The binder covers a largely helical, largely hydrophobic face of a carrier domain-containing protein from Colwelliaceae. Methionine, phenylalanine and leucine side chains make up most of this surface, with acidic residues at its margins.

Target sequence: MLIQQSIIQFIEEKTHCPLIDLTDNLLGTIKSFDFMMLMLELEQKFKLTLPFEQALTANLRQIDEFIFWVEQHHER

The starting design is a minibinder of 83 residues: GLTPAEEREAERIRKKMDGMMALLTAIVAGEPGVDMAAFNRVVRAYKRYRKRAEESKDIEVIRQALEQLRQDILGFQEAASRQ

Computed backbone of the complex, before any changes:
């Protein structure tokens, strides 16, 4: 929940629009530079280790898919 | 020298630095209009920090190298995002 909320807030801040449909394409919604910034911020805020080299090759197309992928890397 | 735990951390840090630069480089390669002088400054800084992270026997120096790179990348991306 906190990871999802943080991702949604980041996207809404960058787009200046409410994020209504989480099936929207992530890189069609925010710029590639903003996507990398989001990755860096999530790592710092949640003490995650995200494999940056895999981010664009993992077929993470939709915002909900990205949220799930980040949550799979959450430190237990 | 580094303890065994610190050596494992140092390796993770070096791999993280390399992954961050690989992603940034891929983004820059696909983006027209990027300020290449600014990007090249980040690349030169990365080379310095990476060498420092490879050669240092002080884990705090290695941690700081990662943080310096992180801040340089964020600064570059913030400037690029404002365009």
């Amino acid at each position: 929940m906190l990871i999802q909320q943080s991702i949604i807030q980041f996207i809404e801040e960058k787009t200046h629009c409410p994020l209504i449909d989480l099936t929207d394409n992530l890189l069609g919604t925010i710029k590639s530079f903003d996507f990398m910034m989001l990755m860096l911020e999530l790592e710092q805020k949640f003490k995650l280790t995200l494999p940056f080299e895999q981010a664009l090759t993992a077929n993470l197309r939709q915002i909900d898919e990205f949220i799930f992928w980040v949550e799979q890397h959450h430190e237990r | 020298g580094l303890t065994p735990a610190e050596e494992r951390e140092a390796e993770r840090i070096r791999k993280k630095m390399d992954g961050m630069m690989a992603l940034l480089t891929a983004i820059v390669a696909g983006e027209p209009g990027v300020d290449m002088a600014a990007f090249n400054r980040v690349v030169r800084a990365y080379k310095r920090y990476r060498k420092r992270a490879e050669e240092s026997k002080d884990i705090e120096v290695i941690r700081q190298a990662l943080e310096q790179l992180r801040q340089d990348i964020l600064g570059f991306q913030e400037a690029a995002s404002r365009q």

The binder's first and third helices, with the loop that follows the first, gather around the target's Phe33 and Met36. The first helix also reaches target Phe52 and Leu56, while binder Lys16 and Arg70 form salt bridges with target Glu43.

All structures and effects described here are computed predictions, not measurements. Each mutant is built on and compared with the incumbent, the best design so far.

## Mutant 1: Ile27Lys

For this binder, Ile27Lys is predicted to hinder binding severely. The original isoleucine, in the first helix, rests against the target's Ser32, Phe33 and Met36, whereas the lysine mutant cannot be placed reliably on the target. The likely cause is the cost of burying a charge among mostly nonpolar neighbours. The starting design remains the incumbent.

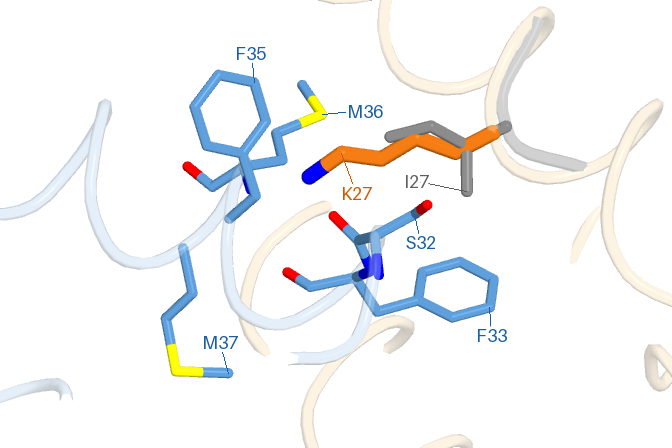
Ile27Lys is laid onto the earlier design's pose, with the old side chain in gray, the new one in orange and target Ser32, Phe33, Phe35, Met36 and Met37 in blue. Here and below, any dashes link polar atoms that lie close in one sampled model; the text goes by what most predictions agree on, which may be fewer bonds.

## Mutant 2: Ala80Ile

When binding is modelled for Ala80Ile, the substitution neither helps nor hurts. Alanine and isoleucine both meet the target's Phe33 from the third helix. The site appears to have room for a larger side chain, but the added carbons find no new partner, and alanine stays.

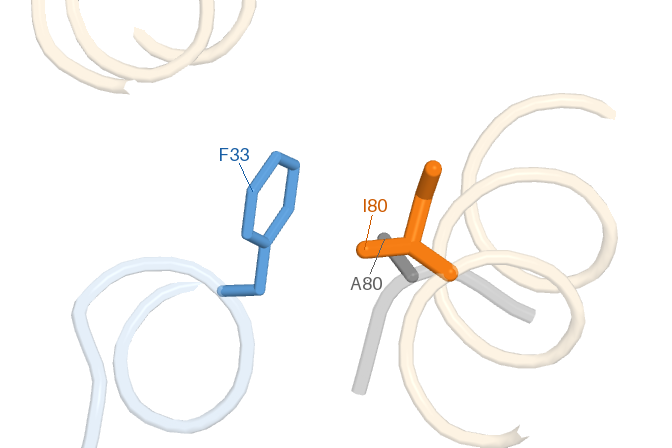
Binder substitution Ala80Ile is shown beside target Phe33.

## Mutant 3: Leu24Arg

For the Leu24Arg mutant, predicted affinity falls steeply relative to the incumbent. Leu24, in the binder's first helix, lies against target Met36, and with arginine there no dependable binding mode emerges. A methionine offers a guanidinium group little in exchange for its lost water, which may explain the decline. Leucine is retained.

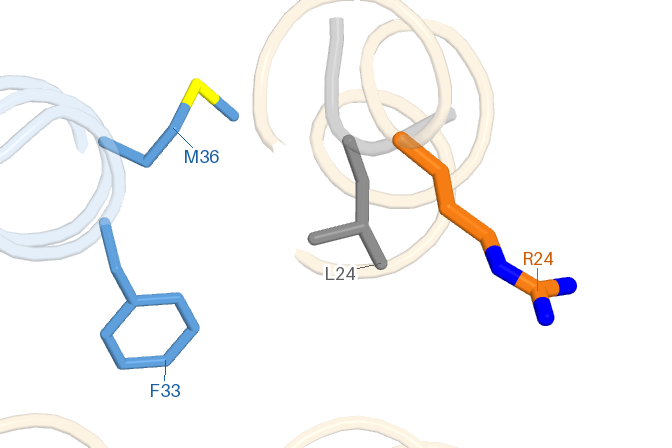
Binder substitution Leu24Arg is shown with target Phe33 and Met36.

## Mutant 4: Lys16Tyr/Met20Tyr/Leu24Trp

Against the target, Lys16Tyr/Met20Tyr/Leu24Trp is expected to perform worse than the incumbent. Binder Lys16 pairs with target Glu43 and donates a hydrogen bond to the backbone of target Leu50, while binder Met20 and Leu24 contact target Phe52 and Met36, respectively. With these aromatic rings along the first helix, the binder's placement becomes uncertain. Loss of the salt bridge and crowding are both plausible causes, and none of the substitutions is kept.

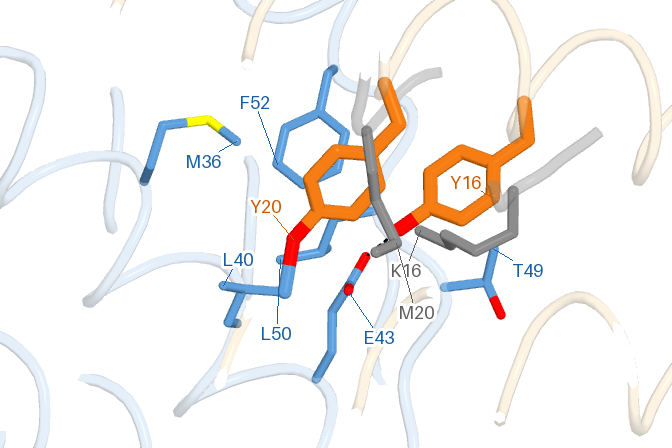
Lys16Tyr and Met20Tyr are shown near target Glu43, Leu50 and Phe52.

## Mutant 5: Leu23Ile/Val28Ile/Arg70Tyr

The prediction for Leu23Ile/Val28Ile/Arg70Tyr is a probable impairment. In the incumbent, Leu23 sits among target Met36, Phe52 and Leu56, Val28 meets target Phe33, and Arg70 pairs with target Glu43. Tyrosine cannot preserve that charge pairing, and isoleucine branches closer to the backbone than leucine. Either could matter, but the complex is too poorly defined to tell, and the mutant is set aside.

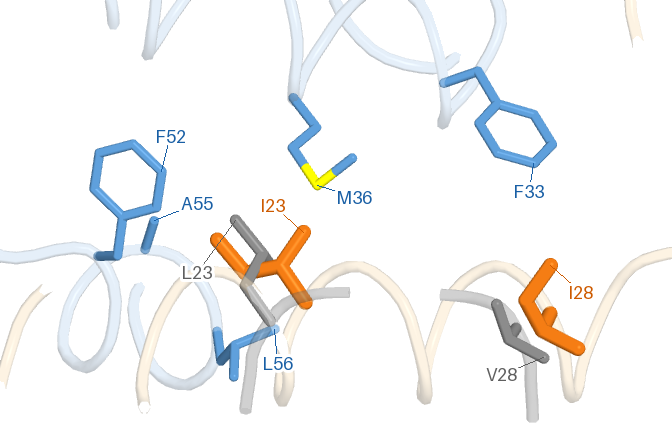
Leu23Ile and Val28Ile are shown with target Phe33, Met36, Phe52 and Leu56.

## Mutant 6: Leu23Phe/Glu31Leu/Arg70Phe

Introducing Leu23Phe/Glu31Leu/Arg70Phe brings a decline in predicted binding. The mutant puts a rigid ring where leucine met target Met36, Phe52 and Leu56, replaces a loop glutamate that leaned on target Phe33, and removes a positive partner of target Glu43. No trustworthy arrangement is found in which to weigh these changes, and the incumbent stands.

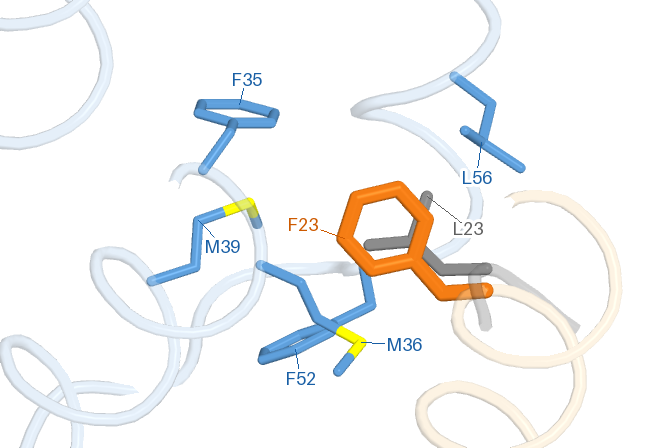
Leu23Phe is shown among target Phe35, Met36, Met39, Phe52 and Leu56.

## Mutant 7: Glu78Phe

For this binder, Glu78Phe is computed to be binding-neutral. The glutamate, in the third helix, only grazes target Met37, whereas phenylalanine settles against it. A fuller contact at this peripheral site seems to add little, and the substitution is not adopted.

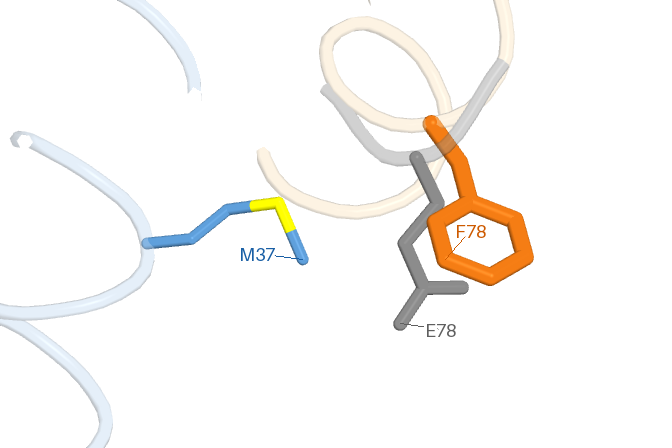
Binder substitution Glu78Phe is shown beside target Met37.

## Mutant 8: Leu23Tyr/Leu24Val/Ile73Thr

When binding is modelled for Leu23Tyr/Leu24Val/Ile73Thr, the combination hurts badly. All three original side chains touch target Met36, and the mutant has no well-defined position on the target. Bringing hydroxyl groups into this nonpolar cluster while shortening some of its members probably spoils the fit, although the blame cannot be apportioned. The incumbent is unchanged.

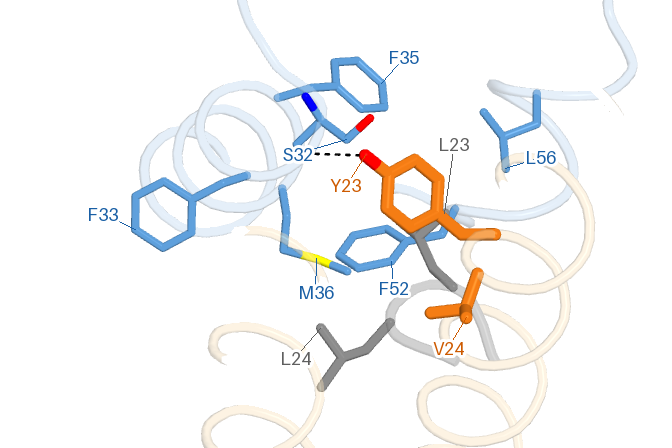
Leu23Tyr and Leu24Val are shown with target Phe33, Met36, Phe52 and Leu56.

## Mutant 9: Met20Pro/Ile27Val/Glu78Phe

For Met20Pro/Ile27Val/Glu78Phe, predicted affinity falls below the incumbent's. Proline replaces the side chain that meets target Phe52 and tends to distort a helix, while valine has less reach than isoleucine toward target Ser32, Phe33 and Met36. The new contacts cannot be established, but since Glu78Phe is neutral alone, suspicion rests on the first-helix substitutions. The mutant is dropped.

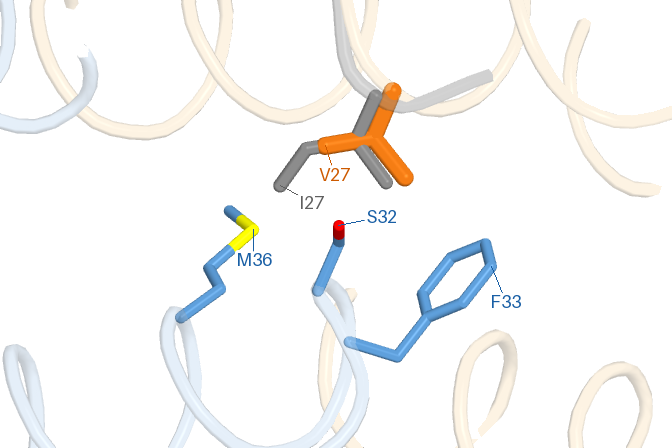
Ile27Val is shown with target Ser32, Phe33 and Met36.

## Mutant 10: Ile73Val/Leu74Lys/Glu78Gln

Ile73Val/Leu74Lys/Glu78Gln is expected to perform on par with the incumbent. In the binder's third helix, Ile73 and Leu74 originally bear on target Met36 and Leu40, respectively. The new valine only brushes those two, the lysine skims target Met37, Glu41 and Gln44, and the glutamine engages target Met37 more fully than glutamate did. This stretch may be tolerant, or gains may offset losses. Nothing is carried forward.

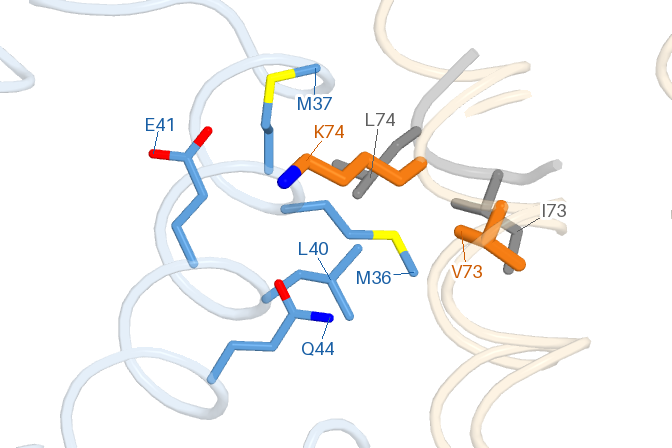
Leu74Lys and Ile73Val are shown with target Met36, Met37, Leu40, Glu41 and Gln44.

## Mutant 11: Leu24Val/Gln77Arg/Ser81Val

On this target, Leu24Val/Gln77Arg/Ser81Val is computed to be a probable impairment. In the incumbent, Leu24 meets target Met36, Gln77 lies across target Phe33 and Met36, and Ser81 lightly touches target Asp34. Arginine would bring a charge to the hydrophobic patch, but the mutant's docking is uncertain and either valine could also be responsible. The incumbent holds.

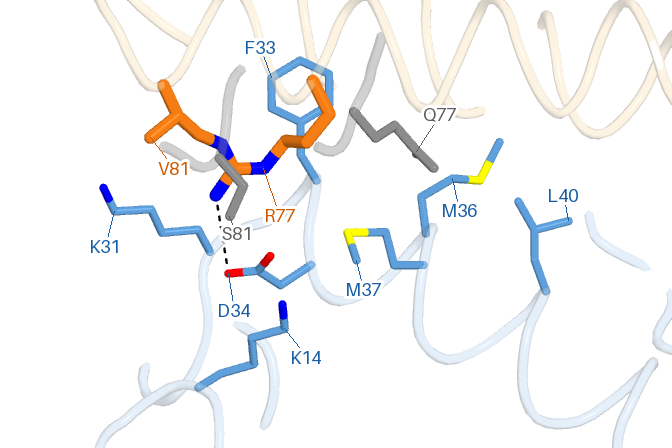
Gln77Arg and Ser81Val are shown near target Phe33, Asp34, Met36 and Met37.

## Mutant 12: Ile27Met/Val28Phe/Glu31Gln

Introducing Ile27Met/Val28Phe/Glu31Gln leads to a decline in modelled binding. All three original residues help enclose target Phe33, with the isoleucine also reaching target Ser32 and Met36. Longer or bulkier side chains may crowd the ring, though there is no reliable complex to confirm this. The substitutions are discarded.

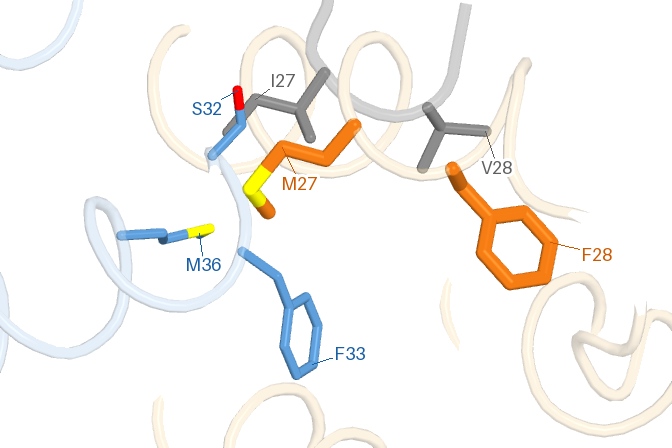
Ile27Met and Val28Phe are shown with target Ser32, Phe33 and Met36.

## Mutant 13: Leu24Val

For Leu24Val alone, predicted affinity falls relative to the incumbent. Leucine reaches target Met36, whereas valine leaves the binding mode in doubt. Valine is nonpolar too, so its shorter reach or lower helix propensity is the likely fault. The substitution may therefore account for some of the decline in mutants 8 and 11, and leucine stays.

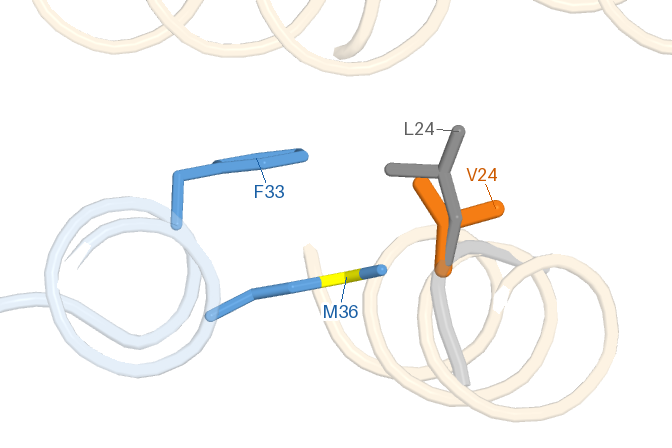
Binder substitution Leu24Val is shown with target Phe33 and Met36.

## Mutant 14: Gln83Arg

The Gln83Arg mutant is predicted to perform about as well as the incumbent. The binder's terminal glutamine has no persistent partner, and arginine makes only a glancing approach to target Lys31. The position seems too peripheral to matter much, and glutamine is kept.

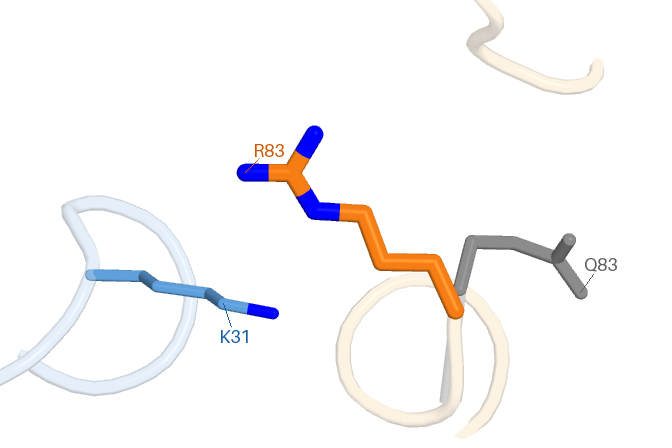
Binder substitution Gln83Arg is shown near target Lys31.

## Mutant 15: Leu23Met

The prediction for Leu23Met is a probable improvement. Methionine keeps leucine's contacts with target Met36, Phe52 and Leu56 and extends to target Phe35, Met39 and Ala55. Elsewhere, binder Gln77 gains a contact with target Met37.

A slender, flexible side chain apparently threads farther between the target's helices than branched leucine can. Isoleucine, phenylalanine and tyrosine lack that shape, although each appears at this position only in combination with other substitutions. The Leu23Met mutant becomes the incumbent.

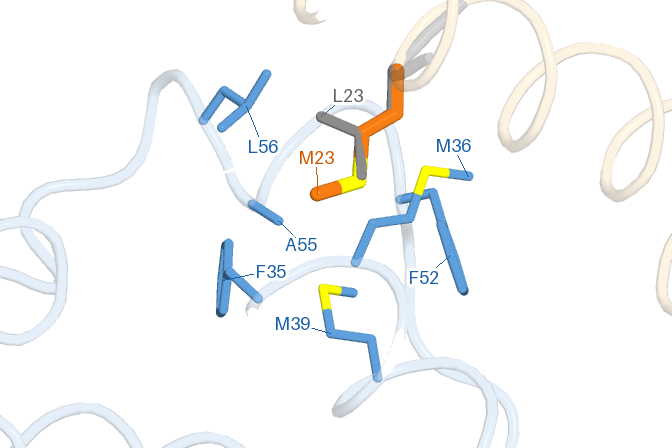
Leu23Met is shown among target Phe35, Met36, Met39, Phe52, Ala55 and Leu56.

## Mutant 16: Leu24Tyr/Glu31Phe/Ala80Val

Against the target, Leu24Tyr/Glu31Phe/Ala80Val is expected to perform far worse than the new incumbent. The leucine had contacted target Met36, and the glutamate and alanine target Phe33, but the mutant cannot be seated with any certainty. Because binder position 80 accepts isoleucine in the starting design, the bulky aromatic rings are the likelier culprits. None of the three is retained.

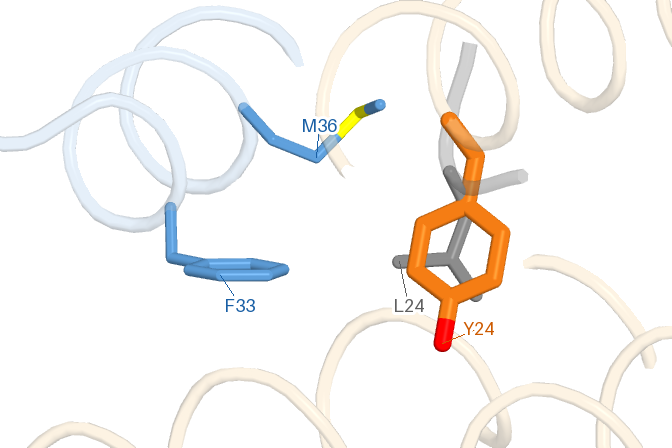
Leu24Tyr is shown with target Phe33 and Met36.

## Mutant 17: Lys15Leu/Ile27Leu/Glu31Pro

The computed verdict on Lys15Leu/Ile27Leu/Glu31Pro is a probable impairment, and a large one. In the incumbent, Lys15 has no lasting contact with the target, Ile27 meets target Ser32, Phe33 and Met36, and Glu31 flanks target Phe33. Proline may reshape the loop beside that ring, but the mutant's contacts are unresolved and do not identify a cause. The incumbent is kept.

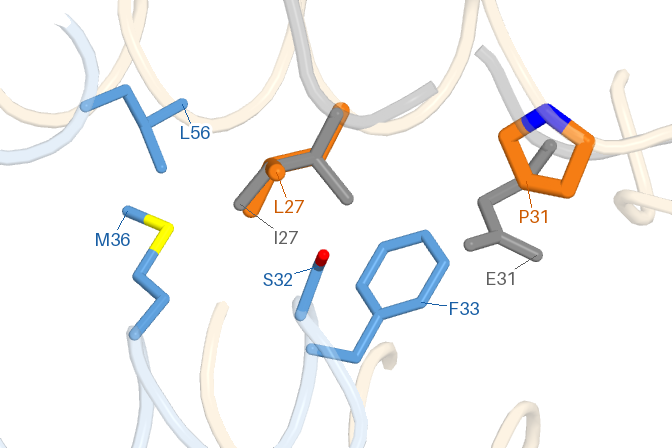
Ile27Leu and Glu31Pro are shown with target Ser32, Phe33, Met36 and Leu56.

## Mutant 18: Thr25Ser/Ile27Leu/Gln77Leu

Introducing Thr25Ser/Ile27Leu/Gln77Leu yields a large improvement in predicted binding. Binder Leu27 preserves the contacts with target Ser32, Phe33 and Met36 and adds target Leu56. Binder Leu77 covers target Phe33, Met36 and Met37 as glutamine did, but without a polar amide. Neither threonine nor serine at binder position 25 steadily engages the target, and binder Ile73 loses its contact with target Met36.

Better hydrophobic complementarity is a reasonable explanation, though no substitution can be credited alone. Ile27Leu also occurs in mutant 17, so its companions evidently matter. All three substitutions are carried forward.

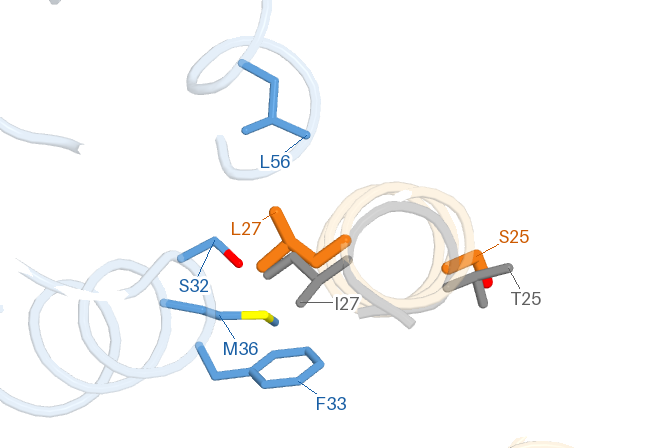
Ile27Leu and Thr25Ser are shown with target Ser32, Phe33, Met36 and Leu56.

## What the target asks of a binder

The best design overall carries Leu23Met/Thr25Ser/Ile27Leu/Gln77Leu. Its interface is modelled with confidence, and it is predicted to bind far better than the starting design.

Final sequence: GLTPAEEREAERIRKKMDGMMAMLSALVAGEPGVDMAAFNRVVRAYKRYRKRAEESKDIEVIRQALEQLRQDILGFLEAASRQ

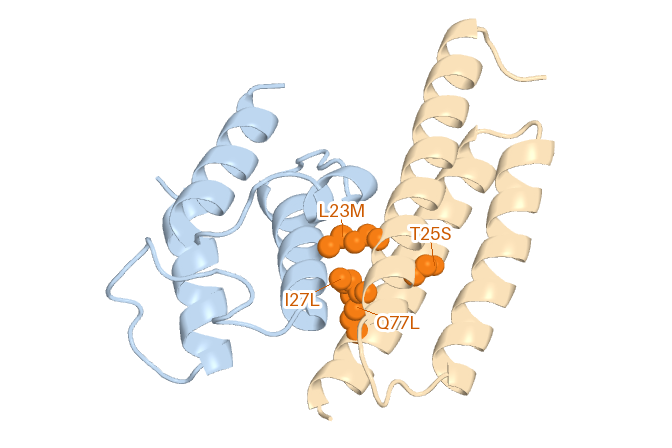
The whole final complex is shown with the target in pale blue, the binder in pale orange and the side chains that differ from the start as orange spheres.

The predictions favor a well-fitted, mostly aliphatic surface over the target's Phe33 and Met36. On the binder, that means flexible methionine at position 23 to reach toward target Phe35 and Met39, leucine at 24 against target Met36, and leucines at 27 and 77, the last two supported only jointly and alongside Ser25. Binder Val28, Glu31, Val34, Phe76 and Ala80 complete the enclosure of target Phe33, while binder Met20, Leu74 and Glu78 cover target Phe52, Leu40 and Met37, respectively.

Polar interactions sit at the rim. Binder Lys16 and Arg70 pair with target Glu43, and binder Ser81 forms a hydrogen bond with target Asp34. These are prudent to keep, although none is varied alone.

The predictions disfavor a positive charge at binder position 24 or 27 and a shortened side chain at 24. Less directly, they argue against aromatic bulk on the first helix's binding face and against proline in that helix or the following loop. Larger side chains at binder positions 78, 80 and 83 are tolerated but bring no expected gain, so the fit at the centre of the patch appears to count for more than added contact at its edge.